Student: What makes this site chemically awkward? Most of it is greasy, yet a lysine and several acids sit in and around the oily surface.

Tutor: That mix is the problem. A binder has to cover the greasy part with side chains that fit, and still answer positive charge in one place and negative charge in another. A side chain that suits one patch can be wrong a single helix turn away.

Student: The target is a bacterial STAS domain-containing protein, and the binder is a 73-residue minibinder. Here are the two starting sequences.

Target: MHTKDAFSIKVETKGEVTIVHIKGSLIEEAGIALSTEVTKKIDEGCRRFIFDFGHSLTISSPTVATILDLAERIVDGKGGKLIVSSLTDLNMKVFEMVGIFLYAEACPTVQEAEVQVML

Starting binder: MTIRELFDQMFEALEDFREDLPPERYDEVVRLFKRIFGEFLPPEDDPDAEVTPSTLRRMRKHVIKILDELLAQ

Structure prediction before any mutation:
């Protein structure tokens, strides 16, 4: 049983871009929910993704592993593009160390990511 | 990129954690990283070989183990 309201995953579609707003404490269940939502969008044909971490707090290692798997699937598996936006300094270091940026790019804000993801 | 270049980049990223961890924990994580690097590259492996998707998948579980140690508190 997950802690209610520990996190939320909200998906927004803007043209060809799927923006995933990730909020709260990103326990393992958050990674599962994220994978479910993103997989659904991949299956629907979406190929341009922004993961917005602007309201996220802590990120568990299982959730980081899930994000890495999703990045590989979007970019390498489907030829798409993934930008992660609004990372804290700590989470930037975590993502760098685990190799997410072999697949994804980072932007400071969602607004910048919306431009970059189309390029 | 080569396997050596990838490990160098990962180690540089790990070094950025020095300011975020107590010295003993940083040293433990560094020792873990170096042990994994040695185990991942047995004597027959060529660190100058190109990284492939297979290489990355093999590395993933080890990298997450390092992350577990980094975040263990």
């Amino acid at each position: 049983m997950h802690t209610k309201d520990a996190f939320s995953i909200k998906v927004e579609t803007k043209g060809e871009v799927t923006i995933v707003h990730i909020k709260g404490s990103l326990i393992e269940e958050a990674g599962i929910a994220l994978s479910t939502e993103v997989t659904k969008k991949i299956d629907e044909g979406c190929r341009r993704f922004i993961f917005d971490f602007g309201h996220s707090l802590t990120i568990s290692s299982p959730t980081v592993a899930t994000i890495l798997d999703l990045a590989e699937r979007i970019v390498d598996g489907k030829g798409g593009k993934l930008i992660v936006s609004s990372l804290t300094d700590l989470n930037m270091k975590v993502f760098e160390m685990v190799g997410i940026f072999l697949y994804a790019e980072a932007c400071p804000t969602v607004q910048e990511a919306e431009v970059q993801v189309m390029l | 990129m080569t396997i050596r270049e990838l490990f160098d980049q990962m180690f540089e990223a790990l070094e950025d954690f020095r300011e975020d961890l107590p010295p003993e924990r940083y040293d433990e994580v560094v020792r873990l990283f170096k042990r994994i690097f040695g185990e991942f590259l047995p004597p027959e492996d060529d660190p100058d070989a190109e990284v492939t998707p297979s290489t990355l998948r093999r590395m993933r579980k080890h990298v997450i183990k390092i992350l577990d140690e980094l975040l263990a508190q």

Tutor: Everything we discuss, structures and outcomes alike, is computed; no assay stands behind it, and whether any of these designs really binds is unknown. In the starting model, binder helices 1 and 3 do the work. Helix 1 lies near target K93, E96 and M97, with binder F17 against L90, K93 and V94. Helix 3 places binder L67 among S61, V64, V94, M97 and V98, while binder R57 and R60 pair with target acids D69 and E72. This is our first baseline.

Student: Start with one swap, I64L. Binder I64 is on helix 3 and rests against target A65. Tag the mutant: better, worse or tie?

Tutor: Tie, by prediction, so the baseline stays. L64 still rests against A65, and binder E19 picks up a salt bridge with target K93. Leucine and isoleucine are equally greasy and much the same size, which probably explains the small effect.

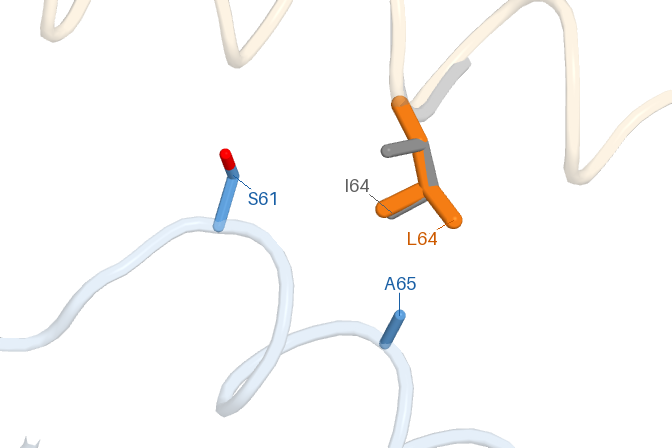
I64L beside target residues S61 and A65, with the old side chain in gray, the new one in orange and the target in blue. These views use one predicted model apiece and draw its polar contacts as dashes; a bond that most other predictions lack is treated as absent in the text.

Student: Next, four swaps together: A13Y, R57K, L67W and L71H. Binder A13 touches target E96 and M97, R57 has a salt bridge with E72, L67 fills the greasy patch, and L71 sits on S61. Does predicted binding survive intact?

Tutor: No, it is predicted to weaken greatly, and the baseline is unchanged. The model finds no trustworthy placement for this mutant, so there are no new contacts to read. Tyrosine and tryptophan are much bigger than the residues they replace, so crowding is one possible reason, but nothing here separates the four swaps.

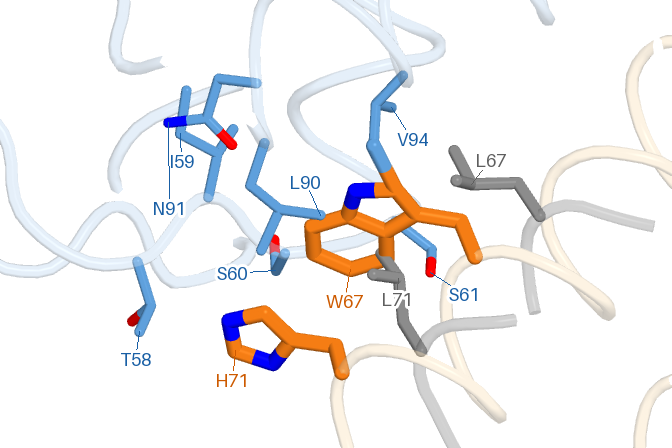
L67W and L71H near target residues S61, L90 and V94.

Student: Now M10Q, I66V and L70F. Binder M10, on helix 1, only grazes target M97; I66 and L70, on helix 3, both rest against that same methionine. Relative to the baseline, is the mutant a tighter or a looser binder?

Tutor: Looser, and by a wide margin, in the prediction. We keep the baseline. Again the modelled complex is too uncertain to give contacts. All three positions face M97, so a poorer fit around it is a fair guess, though not one we can pin on a single swap.

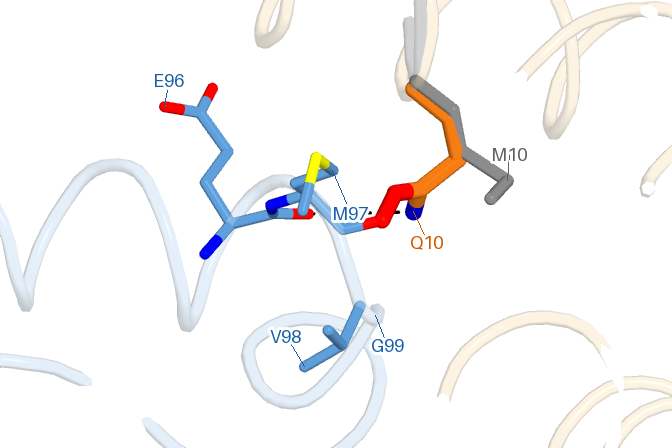
M10Q near target residues E96, M97, V98 and G99.

Student: Imagine a version that differs from the baseline by F7L, M10Q and P42A. F7, on helix 1, and P42, in a loop, have no lasting contact with the target, and M10 still only grazes M97. How would its affinity compare?

Tutor: Much higher predicted affinity, so all three swaps are carried forward into a new baseline. The Q10 side chain now hydrogen-bonds to the backbone of target M97, and binder V63 gains contact with M97. L7 and A42 still don't engage the target. A polar side chain that can reach exposed backbone is a plausible gain, but the three swaps came together, so Q10 can't be given the credit outright.

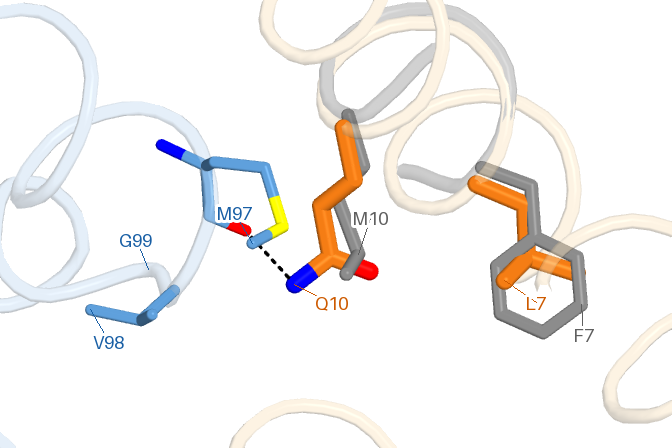
M10Q and F7L near target residues M97, V98 and G99.

Student: From that baseline, take D16F, F17R, L56K and V63I. Binder D16 touches K93, hydrogen-bonds to it through its own backbone, and lies near E96, a like charge. F17 covers L90, K93 and V94; L56 meets L102; V63 meets M97 and V98. Is this set likely to hurt the interaction?

Tutor: Yes, the prediction is that it hurts badly, and the baseline holds. No reliable pose emerges. F17R sets a positive charge where the phenylalanine had covered lysine K93, and like charges repel, which may contribute. The other three swaps remain possible causes or bystanders.

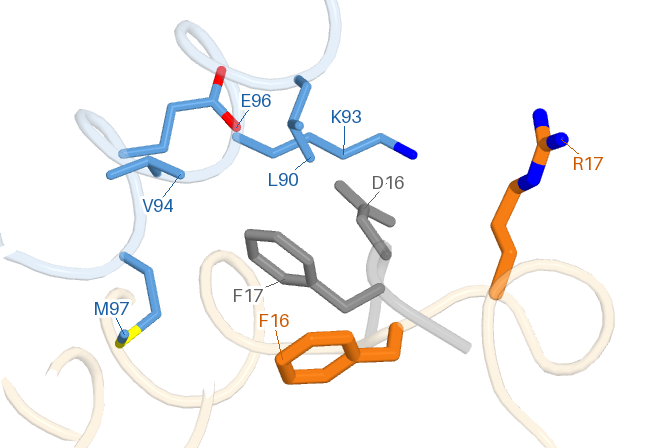
F17R and D16F, laid onto the earlier design's pose, near target residues L90, K93, V94, E96 and M97.

Student: Then L6F, Q10N and L67A. Binder L6 touches L102, Q10 holds its hydrogen bond to the M97 backbone, and L67 reaches S61, V64, V94, M97 and V98. Better, worse or tie?

Tutor: Worse, and severely so, by prediction; the baseline stays. This time the contacts are readable. F6 reaches G99 as well as L102, but N10 only touches M97 without the hydrogen bond, and A67 is left with faint contact to S61, V94 and V98. Binder D16 also loses its backbone hydrogen bond to K93. A few greasy contacts appear elsewhere, evidently not enough. Alanine is simply too small to cover what leucine covered, a likely part of the loss.

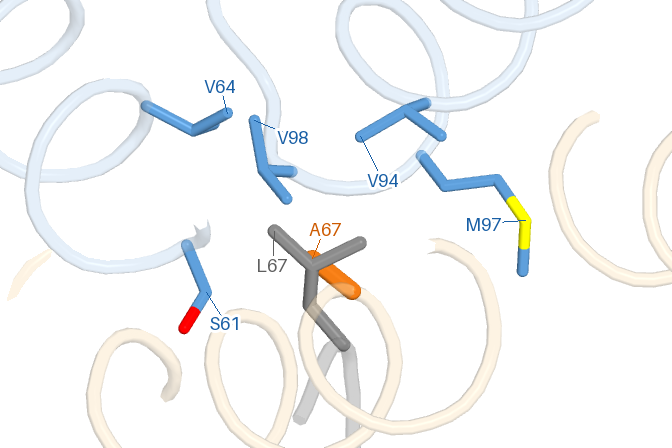
L67A near target residues S61, V64, V94, M97 and V98.

Student: Three swaps on helix 1: Q10N, A13S and D20S. Q10 bonds to the M97 backbone, A13 touches E96 and M97, and binder D20 has a salt bridge with target K93. Does predicted binding come through intact?

Tutor: No, it is expected to weaken drastically, so nothing is carried forward. The model is unsure how this mutant docks. Serine has no charge to offer K93, so losing the D20 salt bridge is a reasonable suspect, but the swaps aren't separated.

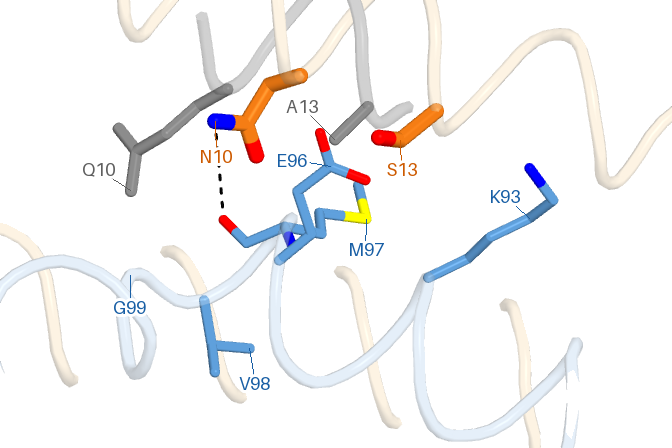
Q10N and A13S near target residues K93, E96, M97, V98 and G99.

Student: What about M1L, E19D and R60L? Binder M1 has slight contact with L102, E19 pairs with K93, and R60 lies on L68 while bridging to the acids D69 and E72. Tighter or looser than the baseline?

Tutor: Much looser, according to the prediction, and the baseline remains. There is no dependable pose to inspect. R60L removes a positive charge that faced two target acids, which probably costs something; E19D at least keeps its charge.

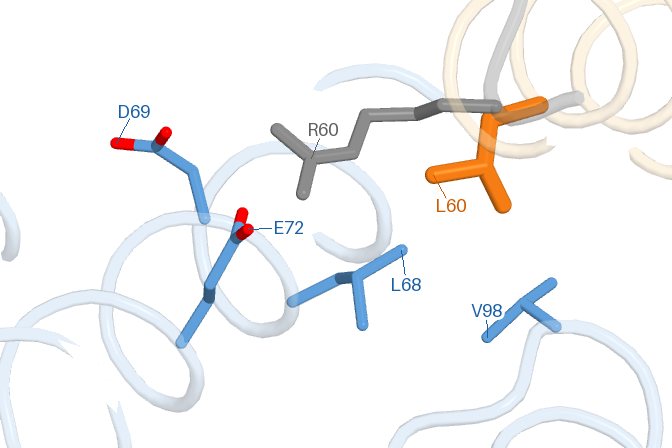
R60L near target residues L68, D69, E72 and V98.

Student: Suppose the only differences are L6Y, F17L, P53R and V63Y. L6 touches L102, F17 covers L90, K93 and V94, P53 at most brushes D76, and V63 meets M97 and V98. How would the affinity compare?

Tutor: Far lower, as predicted. The baseline is kept, and the new contacts can't be trusted enough to describe. Tyrosine is far bulkier than valine, so V63Y may crowd its spot, but F17L also gives up an aromatic ring, and the data don't choose between them.

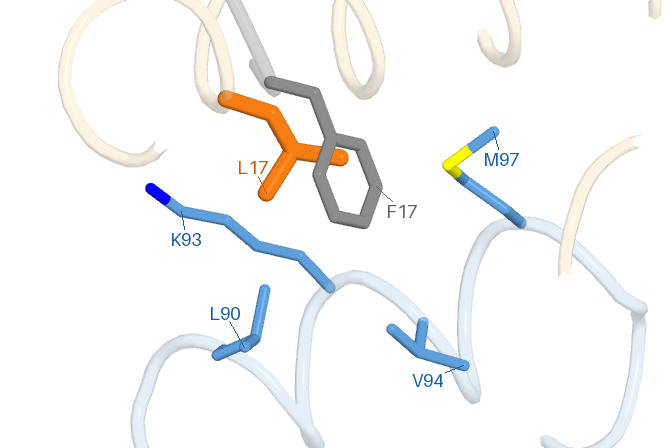
F17L near target residues L90, K93, V94 and M97.

Student: Next, L6V, R57M and I64V. L6 touches L102, R57 bridges to E72, and I64 rests on A65. Would this set harm the interaction?

Tutor: Yes, the predicted harm is large, and the baseline stands. The docking is again unresolved. Methionine carries no charge, so R57M leaves target E72 without its partner, a likely cost. The two trimmed greasy residues could matter too.

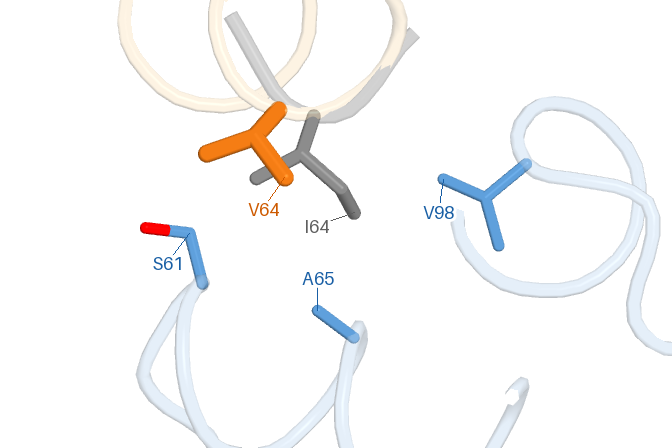
I64V near target residues S61, A65 and V98.

Student: A single swap this time, I64W, at the position over target A65. Better, worse or tie?

Tutor: Worse, with a large predicted drop, so I64 stays in the baseline. No confident placement comes out, but with only one swap the loss belongs to it. Tryptophan is as greasy as the site could want, so its size is the likelier fault.

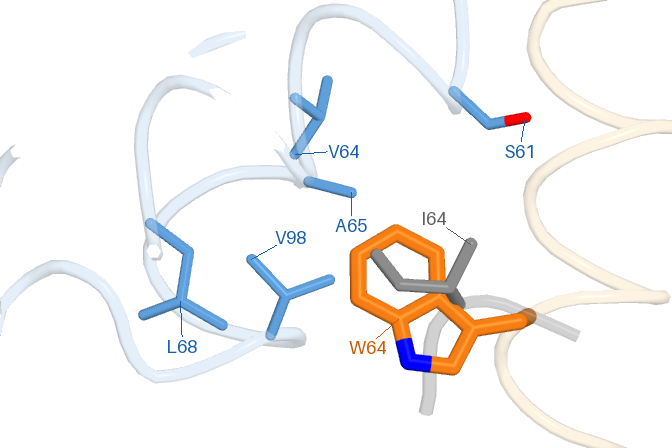
I64W near target residues S61, V64, A65, L68 and V98.

Student: Now Q9R, D16A, E24A and M59N. Of these, only binder D16 meets the target: it touches K93, hydrogen-bonds to it through its backbone, and sits close to the like-charged E96. Does predicted binding hold up?

Tutor: Yes, and it is predicted to improve, so all four swaps join the baseline. A16 keeps both the contact with K93 and the backbone hydrogen bond, while the acid near E96 is gone. R9 just reaches L102; A24 and N59 make no contact. Binder L14 gains M97, while L6 and L56 let go of L102. Relief from charge repulsion at E96 fits the gain, though the other three swaps may share in it.

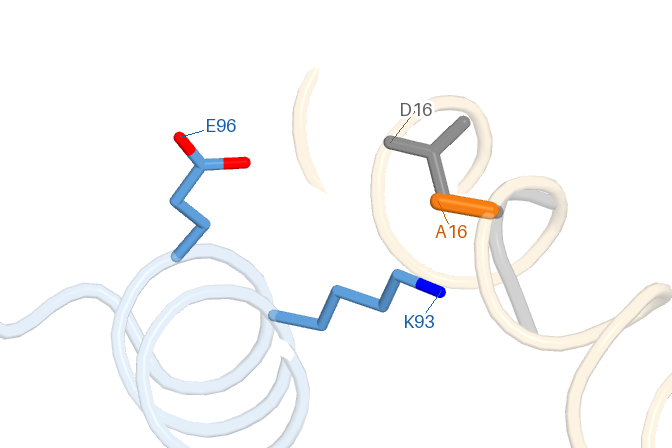
D16A near target residues K93 and E96.

Student: From the new baseline, D8R, E19P and I64L. D8 doesn't contact the target, E19 pairs with K93, and I64 rests on A65. Is the mutant tighter or looser?

Tutor: Looser, by a plain predicted margin, and the baseline is retained. R8 and P19 have no lasting contact, so the E19 salt bridge is lost, and binder R60 also drops its bridge to D69. L64 still rests on A65, and L71 gains S61. Since I64L alone was a tie earlier, suspicion falls on the other two, perhaps through the lost charge pairing.

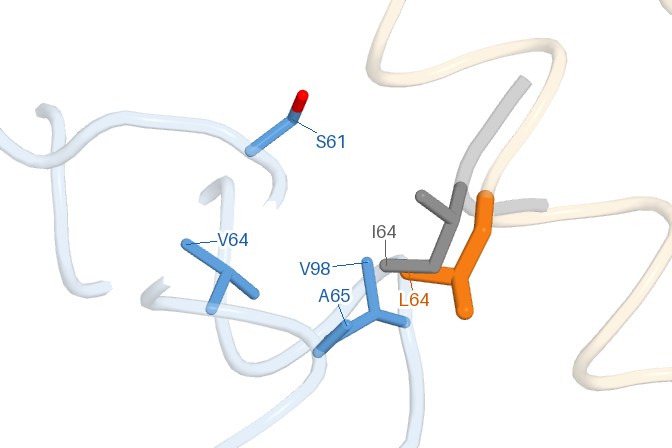
I64L near target residues S61, V64, A65 and V98.

Student: Imagine changing F37K on helix 2 plus K61A and K65G on helix 3. None of the three old residues contacts the target. How would the affinity compare?

Tutor: Lower, as a clear predicted loss, so the baseline carries on. The new residues don't contact the target either, yet the Q10 hydrogen bond to the M97 backbone disappears. The contacts don't show why. One possibility is that glycine, which makes a helix more flexible, disturbs helix 3.

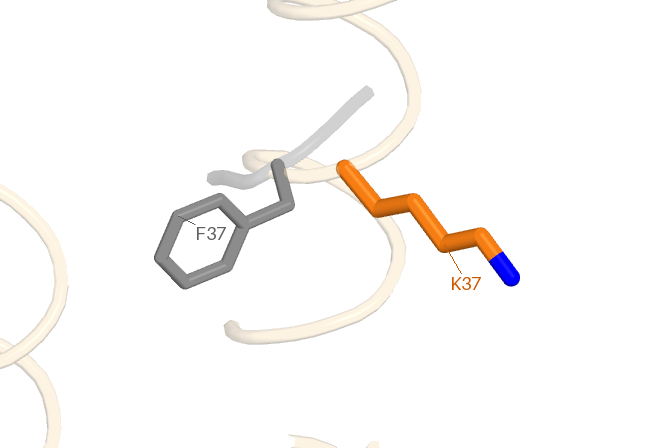
F37K, with no target residue close enough to be drawn.

Student: L70F on its own, then. Binder L70 sits on helix 3 against target M97. Is the swap likely to hurt?

Tutor: Yes, very much, by prediction, and L70 stays. F70 makes no lasting contact with the target, so the M97 contact is lost. Both residues are greasy, so the trouble is more likely the size or shape of the ring than its polarity.

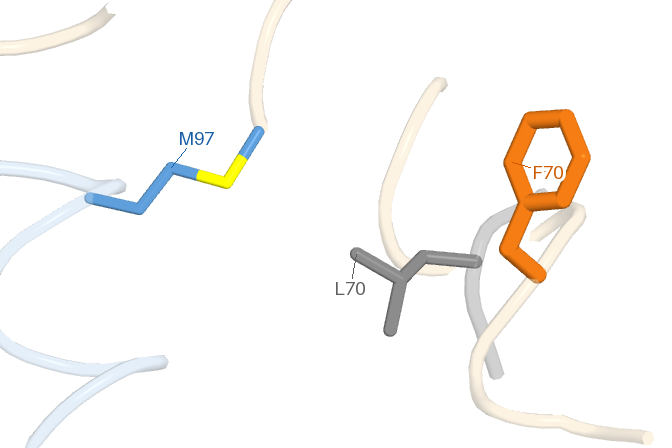
L70F near target residue M97.

Student: Another lone swap: V63I, at the helix 3 position touching M97 and V98. Better, worse or tie?

Tutor: Better, by a plain predicted step, and I63 enters the baseline. It touches the same two residues, M97 and V98. Isoleucine is slightly larger and greasier than valine, so it may simply cover them more fully. It also suggests that V63I was not what sank the earlier four-swap set.

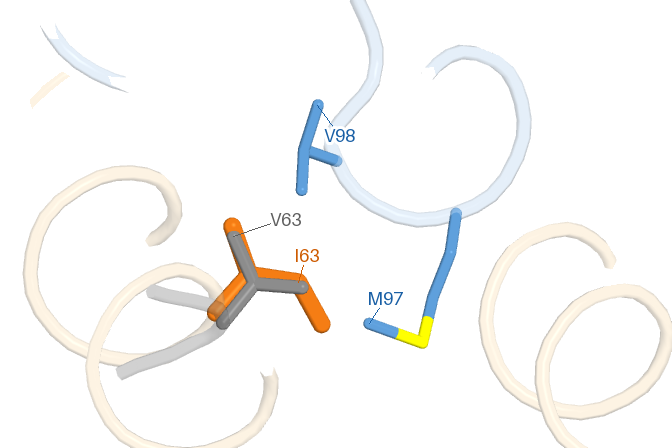
V63I near target residues M97 and V98.

Student: With I63 in place, try L70F again. L70 still rests on M97. Does predicted binding survive now?

Tutor: No, it weakens heavily in the prediction, as before. F70 again finds no steady partner on the target, and the new contact between binder D20 and target L90 doesn't make up for it. The ring seems no better suited beside I63 than beside V63.

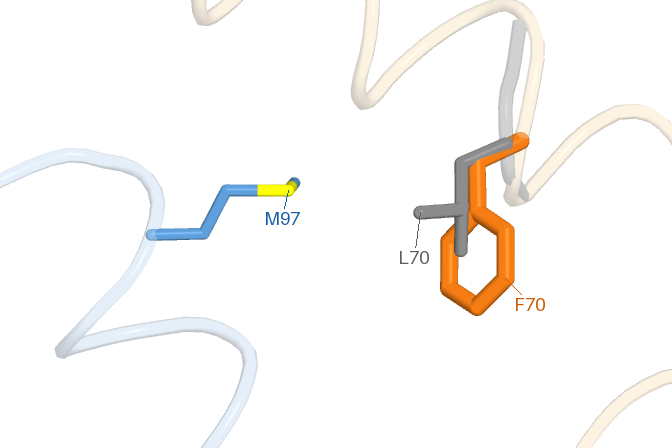
L70F near target residue M97.

Student: So which design is the overall best?

Tutor: The V63I mutant. It carries F7L, Q9R, M10Q, D16A, E24A, P42A, M59N and V63I, and is predicted to be far better than the start.

Final binder: MTIRELLDRQFEALEAFREDLPPARYDEVVRLFKRIFGEFLAPEDDPDAEVTPSTLRRNRKHIIKILDELLAQ

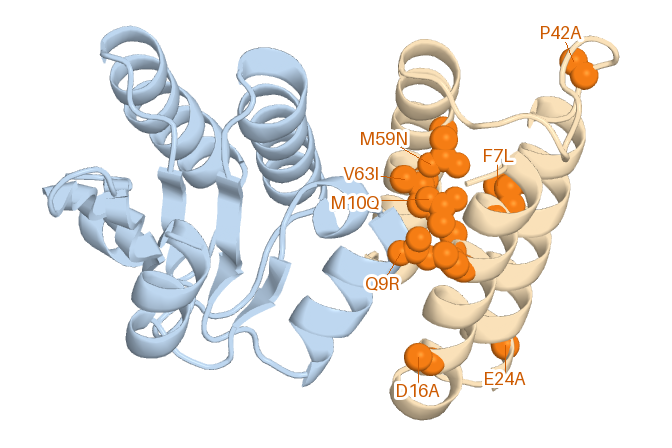
The whole final complex, with the target in pale blue, the binder in pale orange, and the side chains that differ from the start as orange spheres.

Student: What does this target want from a binder?

Tutor: The predictions favor well-fitted greasy side chains on helix 3. The clearest evidence comes from lone swaps: isoleucine beats valine at 63, leucine or isoleucine serves at 64 but tryptophan doesn't, and leucine at 70 shouldn't become phenylalanine. Leucine at 67 looks important, since both a larger and a smaller replacement sat in failed sets, but neither was tested alone.

Student: And the charged and polar positions?

Tutor: They favor matching each charge locally. Keep arginine at 57 and 60 facing target D69 and E72, and aspartate at 20 facing K93. Near E96, a small neutral residue at 16 seems preferable to an acid. Glutamine at 10 suits the M97 backbone, while asparagine there appeared only in losing sets. Phenylalanine at 17 covers L90, K93 and V94, and neither arginine nor leucine did well in its place. All of these swaps came in groups, so treat them as leanings. Above all, avoid oversized rings at 64 and 70, and don't give up charge partners without a good reason.